Scientist: The binder covers a surface of helices, loops and a little strand on the mannose/fructose/sorbose-specific phosphotransferase system IIA component from Bacillota.

The target is MINILITTHGELAKGIVNSAKMIIGKFENVEYLVFDETMGISIYEEKLAQILMNVDEERQWLIFTDILGGTPFNTVSKFSFNNDNIAVFYGINLPLLMEAILTKEGKKVQEMAQSLIKTLPDTAGLSTI

The starting 83-residue minibinder is MSEREREREERRREKKRFFLDIAVEAAARADDPERAENYREDAREVAAMLGISDAEVEAMLEAERREAAADGGSGGRRRFWRR

Colleague: All structures and binding effects here are computed, not measured. Each round modifies the reference, the best design so far.

Scientist: Phe18, in the binder's first helix, rests against target Leu68 and Tyr90. Would Phe18→Pro mature affinity?

Colleague: No, predicted affinity erodes sharply, and no reliable bound arrangement emerges. Proline removes the aromatic ring and lacks the backbone NH a helix needs, so packing and helix probably both suffer.

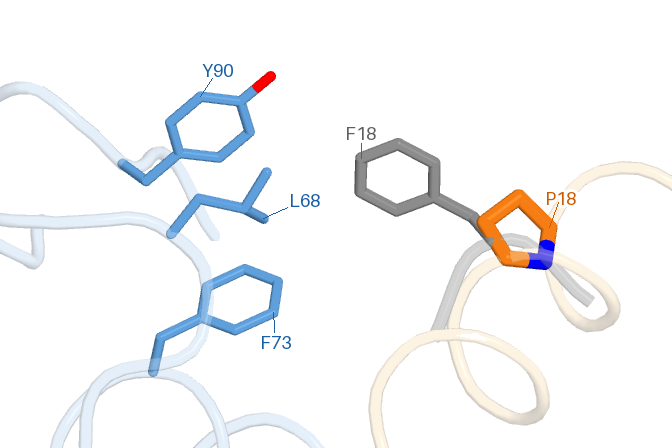
Phe18→Pro near target Leu68, Phe73 and Tyr90, with the old side chain gray, the new orange and target residues blue. Throughout, dashed lines are the polar contacts of just the one model drawn; the discussion ignores those that don't recur across predictions.

Scientist: Neighboring Phe19 meets target Asn74, Ser77 and Phe81. True or false: Phe19→Leu binds about as well as the reference?

Colleague: False; predicted binding is far worse, with no dependable placement. Leucine is hydrophobic too, but probably cannot replace the broad, flat ring.

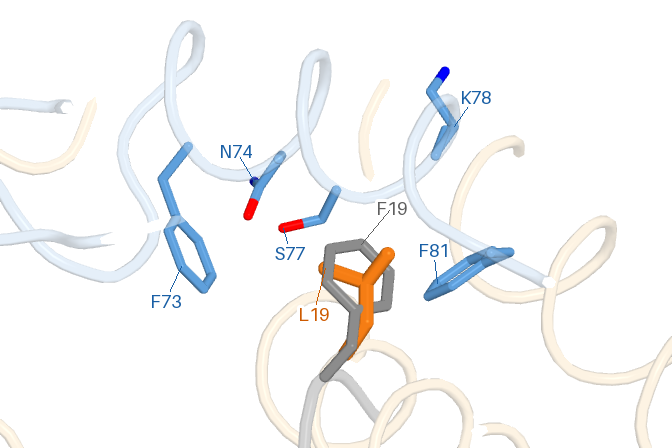
Phe19→Leu near target Asn74, Ser77 and Phe81.

Scientist: Phe80, in the binder's tail loop, touches target Ile67. Does Phe80→Lys retain, exceed or fall short of the reference's binding?

Colleague: It is predicted to retain it. Lysine finds no lasting partner, suggesting the original contact adds little.

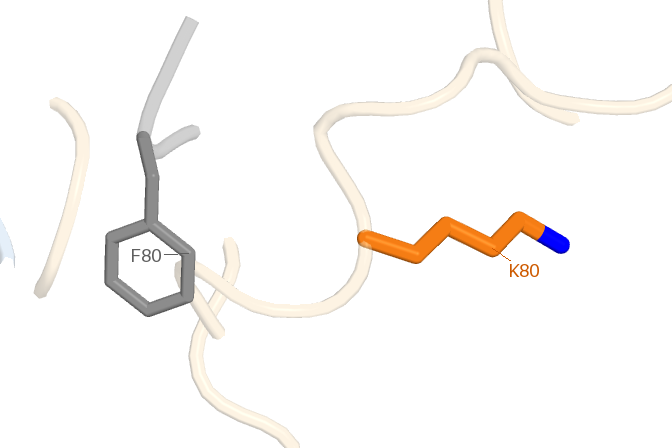
Phe80→Lys, overlaid, with no target residue nearby.

Scientist: In the first helix, Arg8 lies against target Asp84 in a salt bridge, while Lys16 touches target Phe81 and hydrogen-bonds to Asn82. How does Arg8→Lys + Lys16→Tyr compare?

Colleague: Modelled binding is far weaker, and the placement uncertain. Lysine keeps arginine's charge with less reach, while tyrosine swaps a flexible charge for a bulky ring. Either could be responsible.

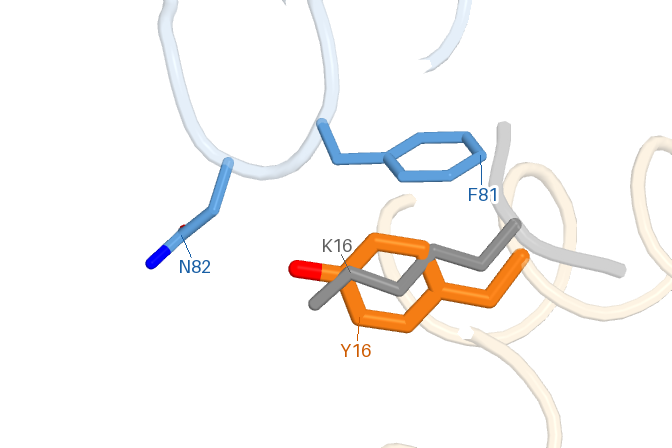
Lys16→Tyr near target Phe81 and Asn82.

Scientist: Back at binder Phe80, against target Ile67, is Phe80→Arg worth pursuing?

Colleague: Not for binding, which is predicted to be unchanged. Arginine makes no stable contact. Binder Trp81 takes over at target Ile67, perhaps compensating, and binder Asn38 reaches target Ile41.

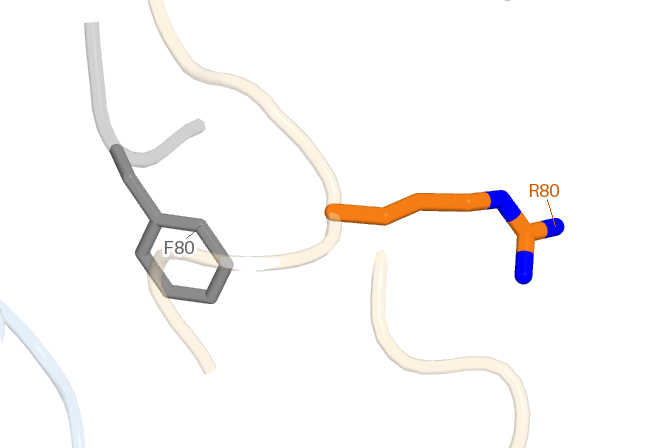
Phe80→Arg, overlaid, with no target residue nearby.

Scientist: The binder's last residue, Arg83, has no regular partner. Would Arg83→Leu mature affinity?

Colleague: Yes, predicted affinity improves, making this the reference. Leucine settles against target Gly70, and binder Trp81 meets target Ile67. A nonpolar side chain may lie more easily on the backbone that glycine leaves exposed.

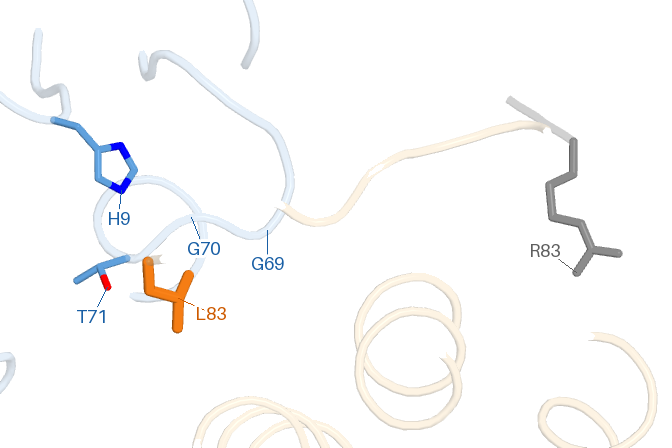
Arg83→Leu, overlaid, near target Gly69, Gly70 and Thr71.

Scientist: First-helix Lys15 touches target Ser80 and hydrogen-bonds to the backbone there and at Ile86. Second-helix Asp42 forms a salt bridge with target Lys78. True or false: Lys15→Thr + Asp42→His binds about like the reference?

Colleague: False; it is predicted to bind far worse, without a trustworthy docked position. Threonine is probably too short for those backbone bonds, and histidine lacks the negative charge. Their effects cannot be separated.

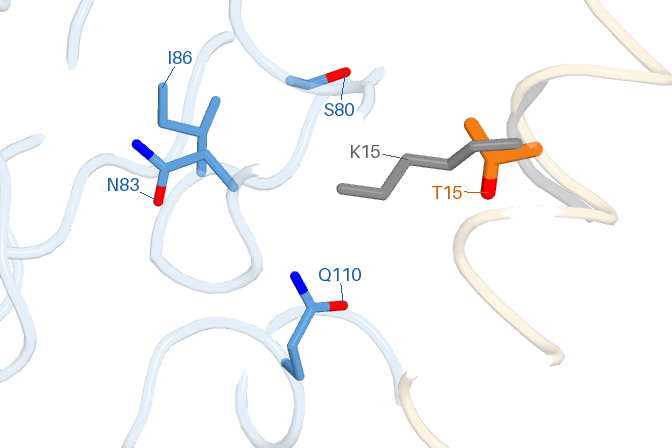
Lys15→Thr, overlaid, near target Ser80 and Ile86.

Scientist: Second-helix Tyr39 rests on target Gly69 and hydrogen-bonds to its backbone. Does Tyr39→Pro retain, exceed or fall short of the reference's binding?

Colleague: It retains it in the prediction. Proline keeps no consistent contact, so the tyrosine seems dispensable.

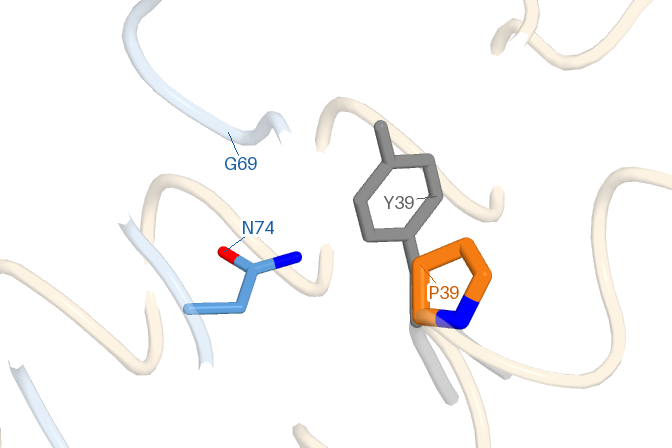
Tyr39→Pro near target Gly69 and Asn74.

Scientist: Arg78, in the binder's tail, leans on target Leu68. How does Arg78→Phe bind?

Colleague: Much as the reference does, by prediction. Phenylalanine also meets that leucine, joined by binder Arg77. Arginine's hydrocarbon stem may already provide enough nonpolar surface.

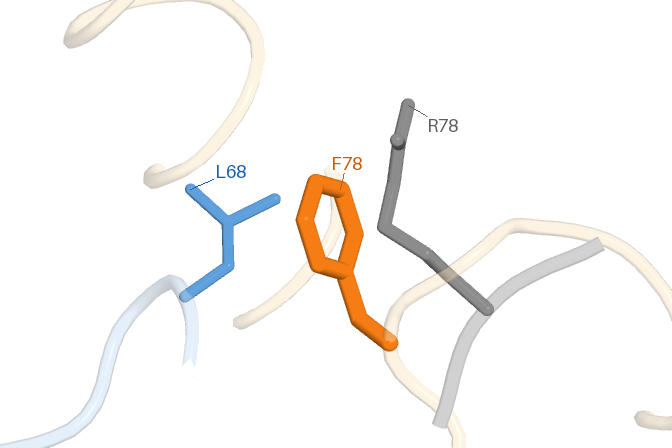
Arg78→Phe near target Leu68.

Scientist: First-helix Ala26 makes no sustained target contact. Is Ala26→Gly worth pursuing?

Colleague: Yes, it is predicted to bind better and becomes the reference. Glycine has no partner either, and usually destabilizes helices, so the contacts leave this gain unexplained.

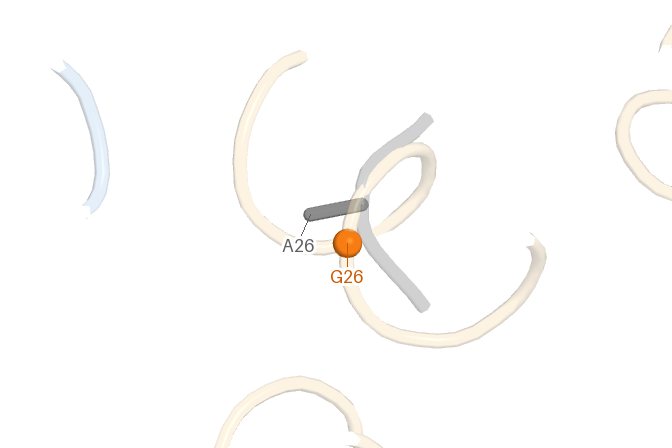
Ala26→Gly, with no target residue nearby.

Scientist: Binder Ser74, in the tail, has no lasting contact. Would Ser74→Pro mature affinity?

Colleague: No, computed affinity stays flat. Proline also stays clear of the target, and the loop apparently tolerates its stiffness.

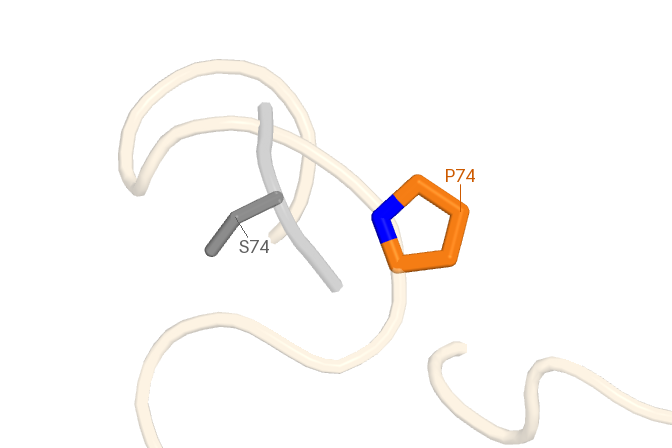
Ser74→Pro, overlaid, with no target residue nearby.

Scientist: Binder Phe19 now touches target Phe73, Asn74, Ser77 and Phe81. True or false: Phe19→Leu binds about as well as this newer reference?

Colleague: False; predicted binding is worse, though the drop is smaller than before. Leucine keeps only target Asn74 and Phe81, probably underfilling the site. Binder Lys15 stops nestling against target Ser80, while binder Asn38 gains target Ile41.

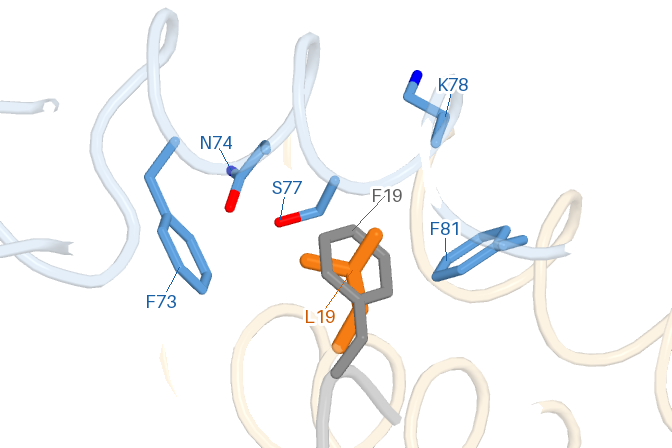
Phe19→Leu near target Phe73, Asn74, Ser77 and Phe81.

Scientist: Binder Tyr39 still rests on target Gly69, bonded to its backbone. Does Tyr39→His retain, exceed or fall short of the reference's binding?

Colleague: It is expected to retain it. Histidine only grazes target Gly69 and Asn74, again suggesting this position contributes little.

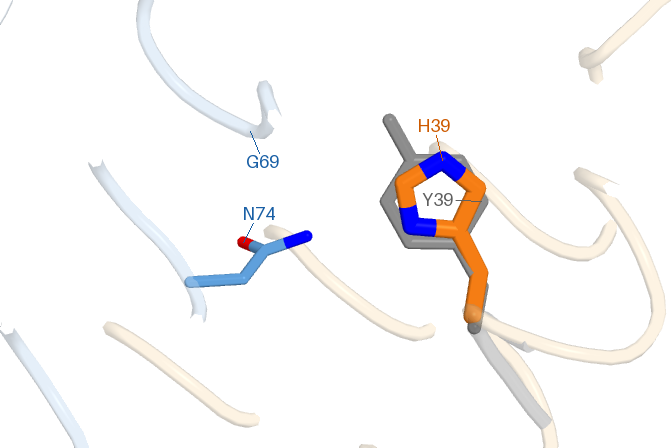
Tyr39→His near target Gly69 and Asn74.

Scientist: With binder Phe19 spanning target Phe73, Asn74, Ser77 and Phe81, how does Phe19→Ala compare?

Colleague: It binds far more weakly in the prediction. Only the target Phe81 contact survives; a methyl group presumably leaves most of the ring's space empty.

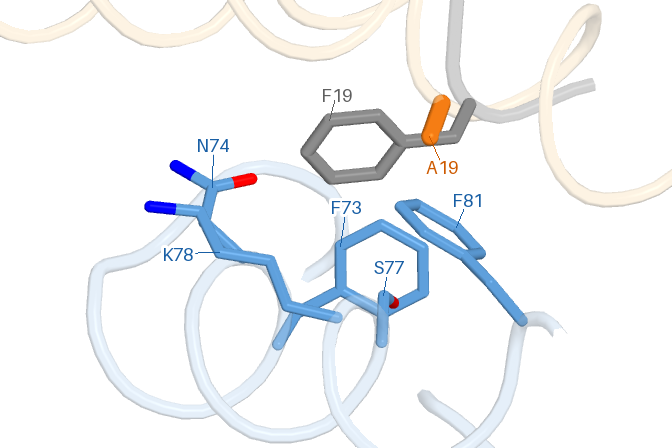
Phe19→Ala near target Phe73, Ser77 and Phe81.

Scientist: First-helix Arg11 forms a salt bridge with target Asp84. Is Arg11→Thr worth pursuing?

Colleague: Not for binding; the prediction is level. Threonine has no steady partner, binder Arg8 loses its packing against target Asp84, and binder Arg12 its bond to the target's Asn82 backbone. Binder Phe80 gains target Gly69. With other arginines nearby, this bridge may be redundant.

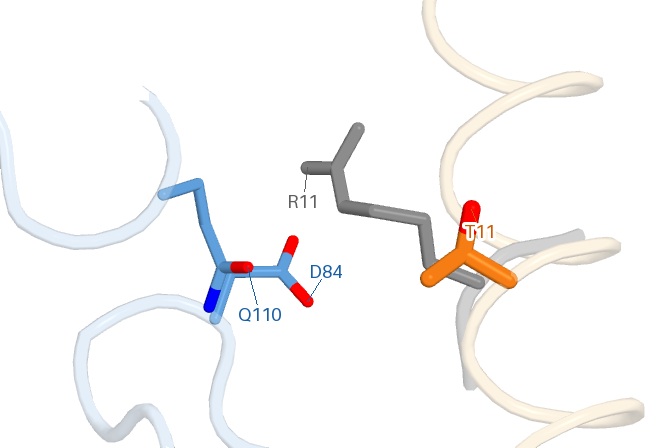
Arg11→Thr near target Asp84 and Gln110.

Scientist: Binder Arg82, in the tail, lacks a consistent partner. Would Arg82→Phe mature affinity?

Colleague: No, predicted affinity holds steady. The ring finds no partner either, although binder Trp81 reaches target Leu68. Hydrophobicity without a surface to cover probably offers little.

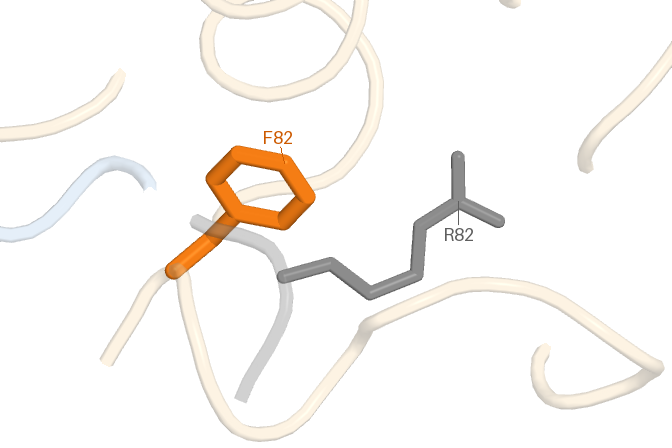
Arg82→Phe, overlaid, with no target residue nearby.

Scientist: Neither first-helix Ala23 nor the tail's Arg79 regularly touches the target. True or false: Ala23→Gln + Arg79→Phe binds about like the reference?

Colleague: False; it is predicted to bind better, and both substitutions enter the reference. Gln23 hydrogen-bonds to target Asn74, amide to amide, while Phe79 stays unengaged. Binder Phe19 gains target Lys78, and binder Arg8 loses its bridge to target Asp84. The new bond may help, but neither substitution is tested alone.

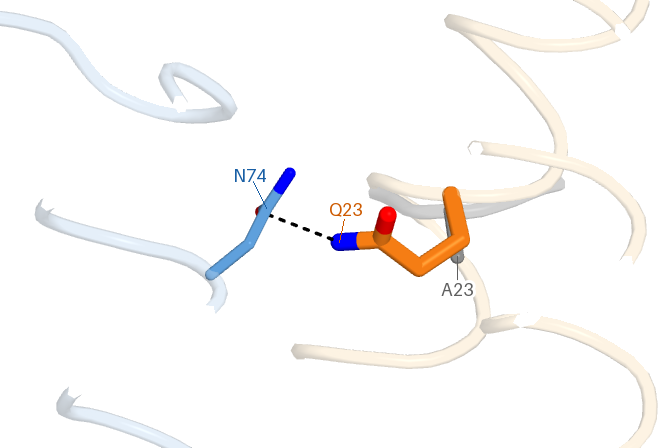
Ala23→Gln near target Asn74.

Scientist: Binder Phe19 now contacts target Phe73, Asn74, Ser77, Lys78 and Phe81. Does Phe19→Ser retain, exceed or fall short of the reference's binding?

Colleague: It falls far short in the prediction. Small, polar serine keeps only target Phe81, probably leaving a gap. Binder Arg8 regains its bridge and binder Phe18 reaches target Phe73, without making up the loss.

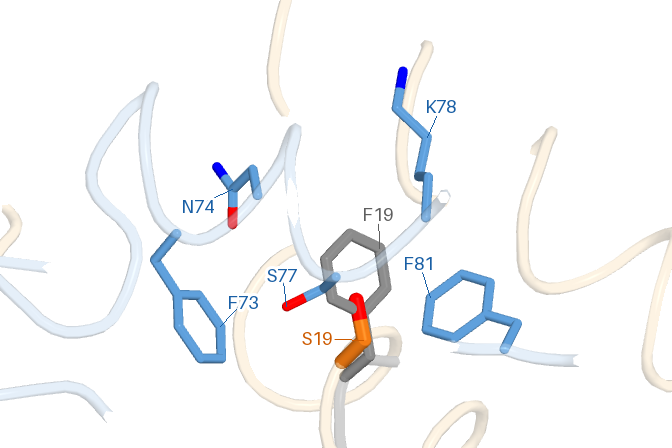
Phe19→Ser near target Phe73, Lys78 and Phe81.

Scientist: Starting from that same ring and its partners, how does Phe19→Val bind?

Colleague: Far more weakly than the reference, by prediction. Valine touches just target Phe73 and Phe81. Binder Arg8's bridge returns, but binder Gln23 loses its bond to target Asn74. Like the other replacements, valine seems too small.

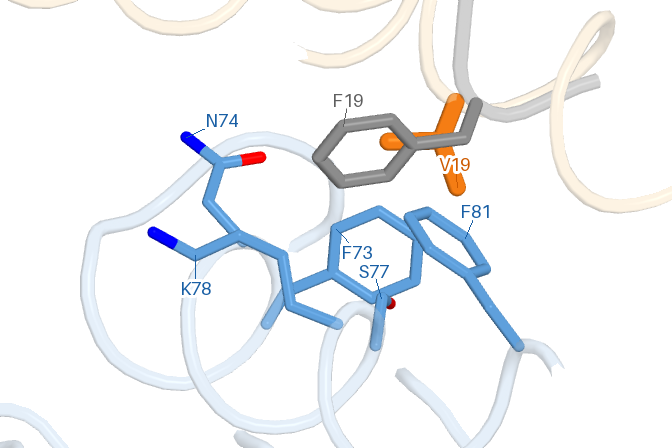
Phe19→Val near target Phe73, Asn74 and Phe81.

Scientist: Which design comes out best overall?

Colleague: The one carrying Ala23→Gln + Ala26→Gly + Arg79→Phe + Arg83→Leu. It has a confidently modelled interface and is predicted to bind far better than the start.

Its sequence is MSEREREREERRREKKRFFLDIQVEGAARADDPERAENYREDAREVAAMLGISDAEVEAMLEAERREAAADGGSGGRRFFWRL

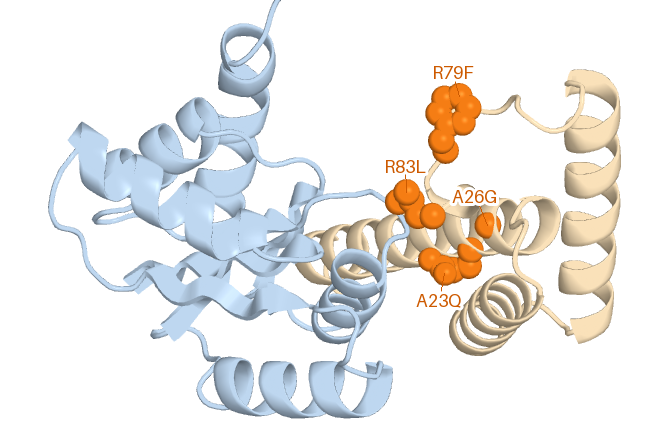
The final complex, with the target pale blue, the binder pale orange and changed side chains as orange spheres.

Scientist: So what does this target want from a binder?

Colleague: The predictions chiefly favor phenylalanine at binder position 19, filling the site from target Phe73 to Phe81. Beside it, binder Phe18 and Ile22 cover target Leu68, while binder Val46 and Met49 add nonpolar packing on target Phe81.

Around that core, they favor keeping long, positive binder side chains at 8, 12, 15 and 16, facing target Ser80 through Asp84, and a negative one at 42, facing target Lys78, though none is tested singly. They also favor the binder's Leu83, its unexplained Gly26, and Gln23 together with Phe79. Binder positions 11 and 39 and much of the tail appear tolerant. They argue against smaller residues at 19, proline at 18, and the paired substitutions that disturb the charged rim.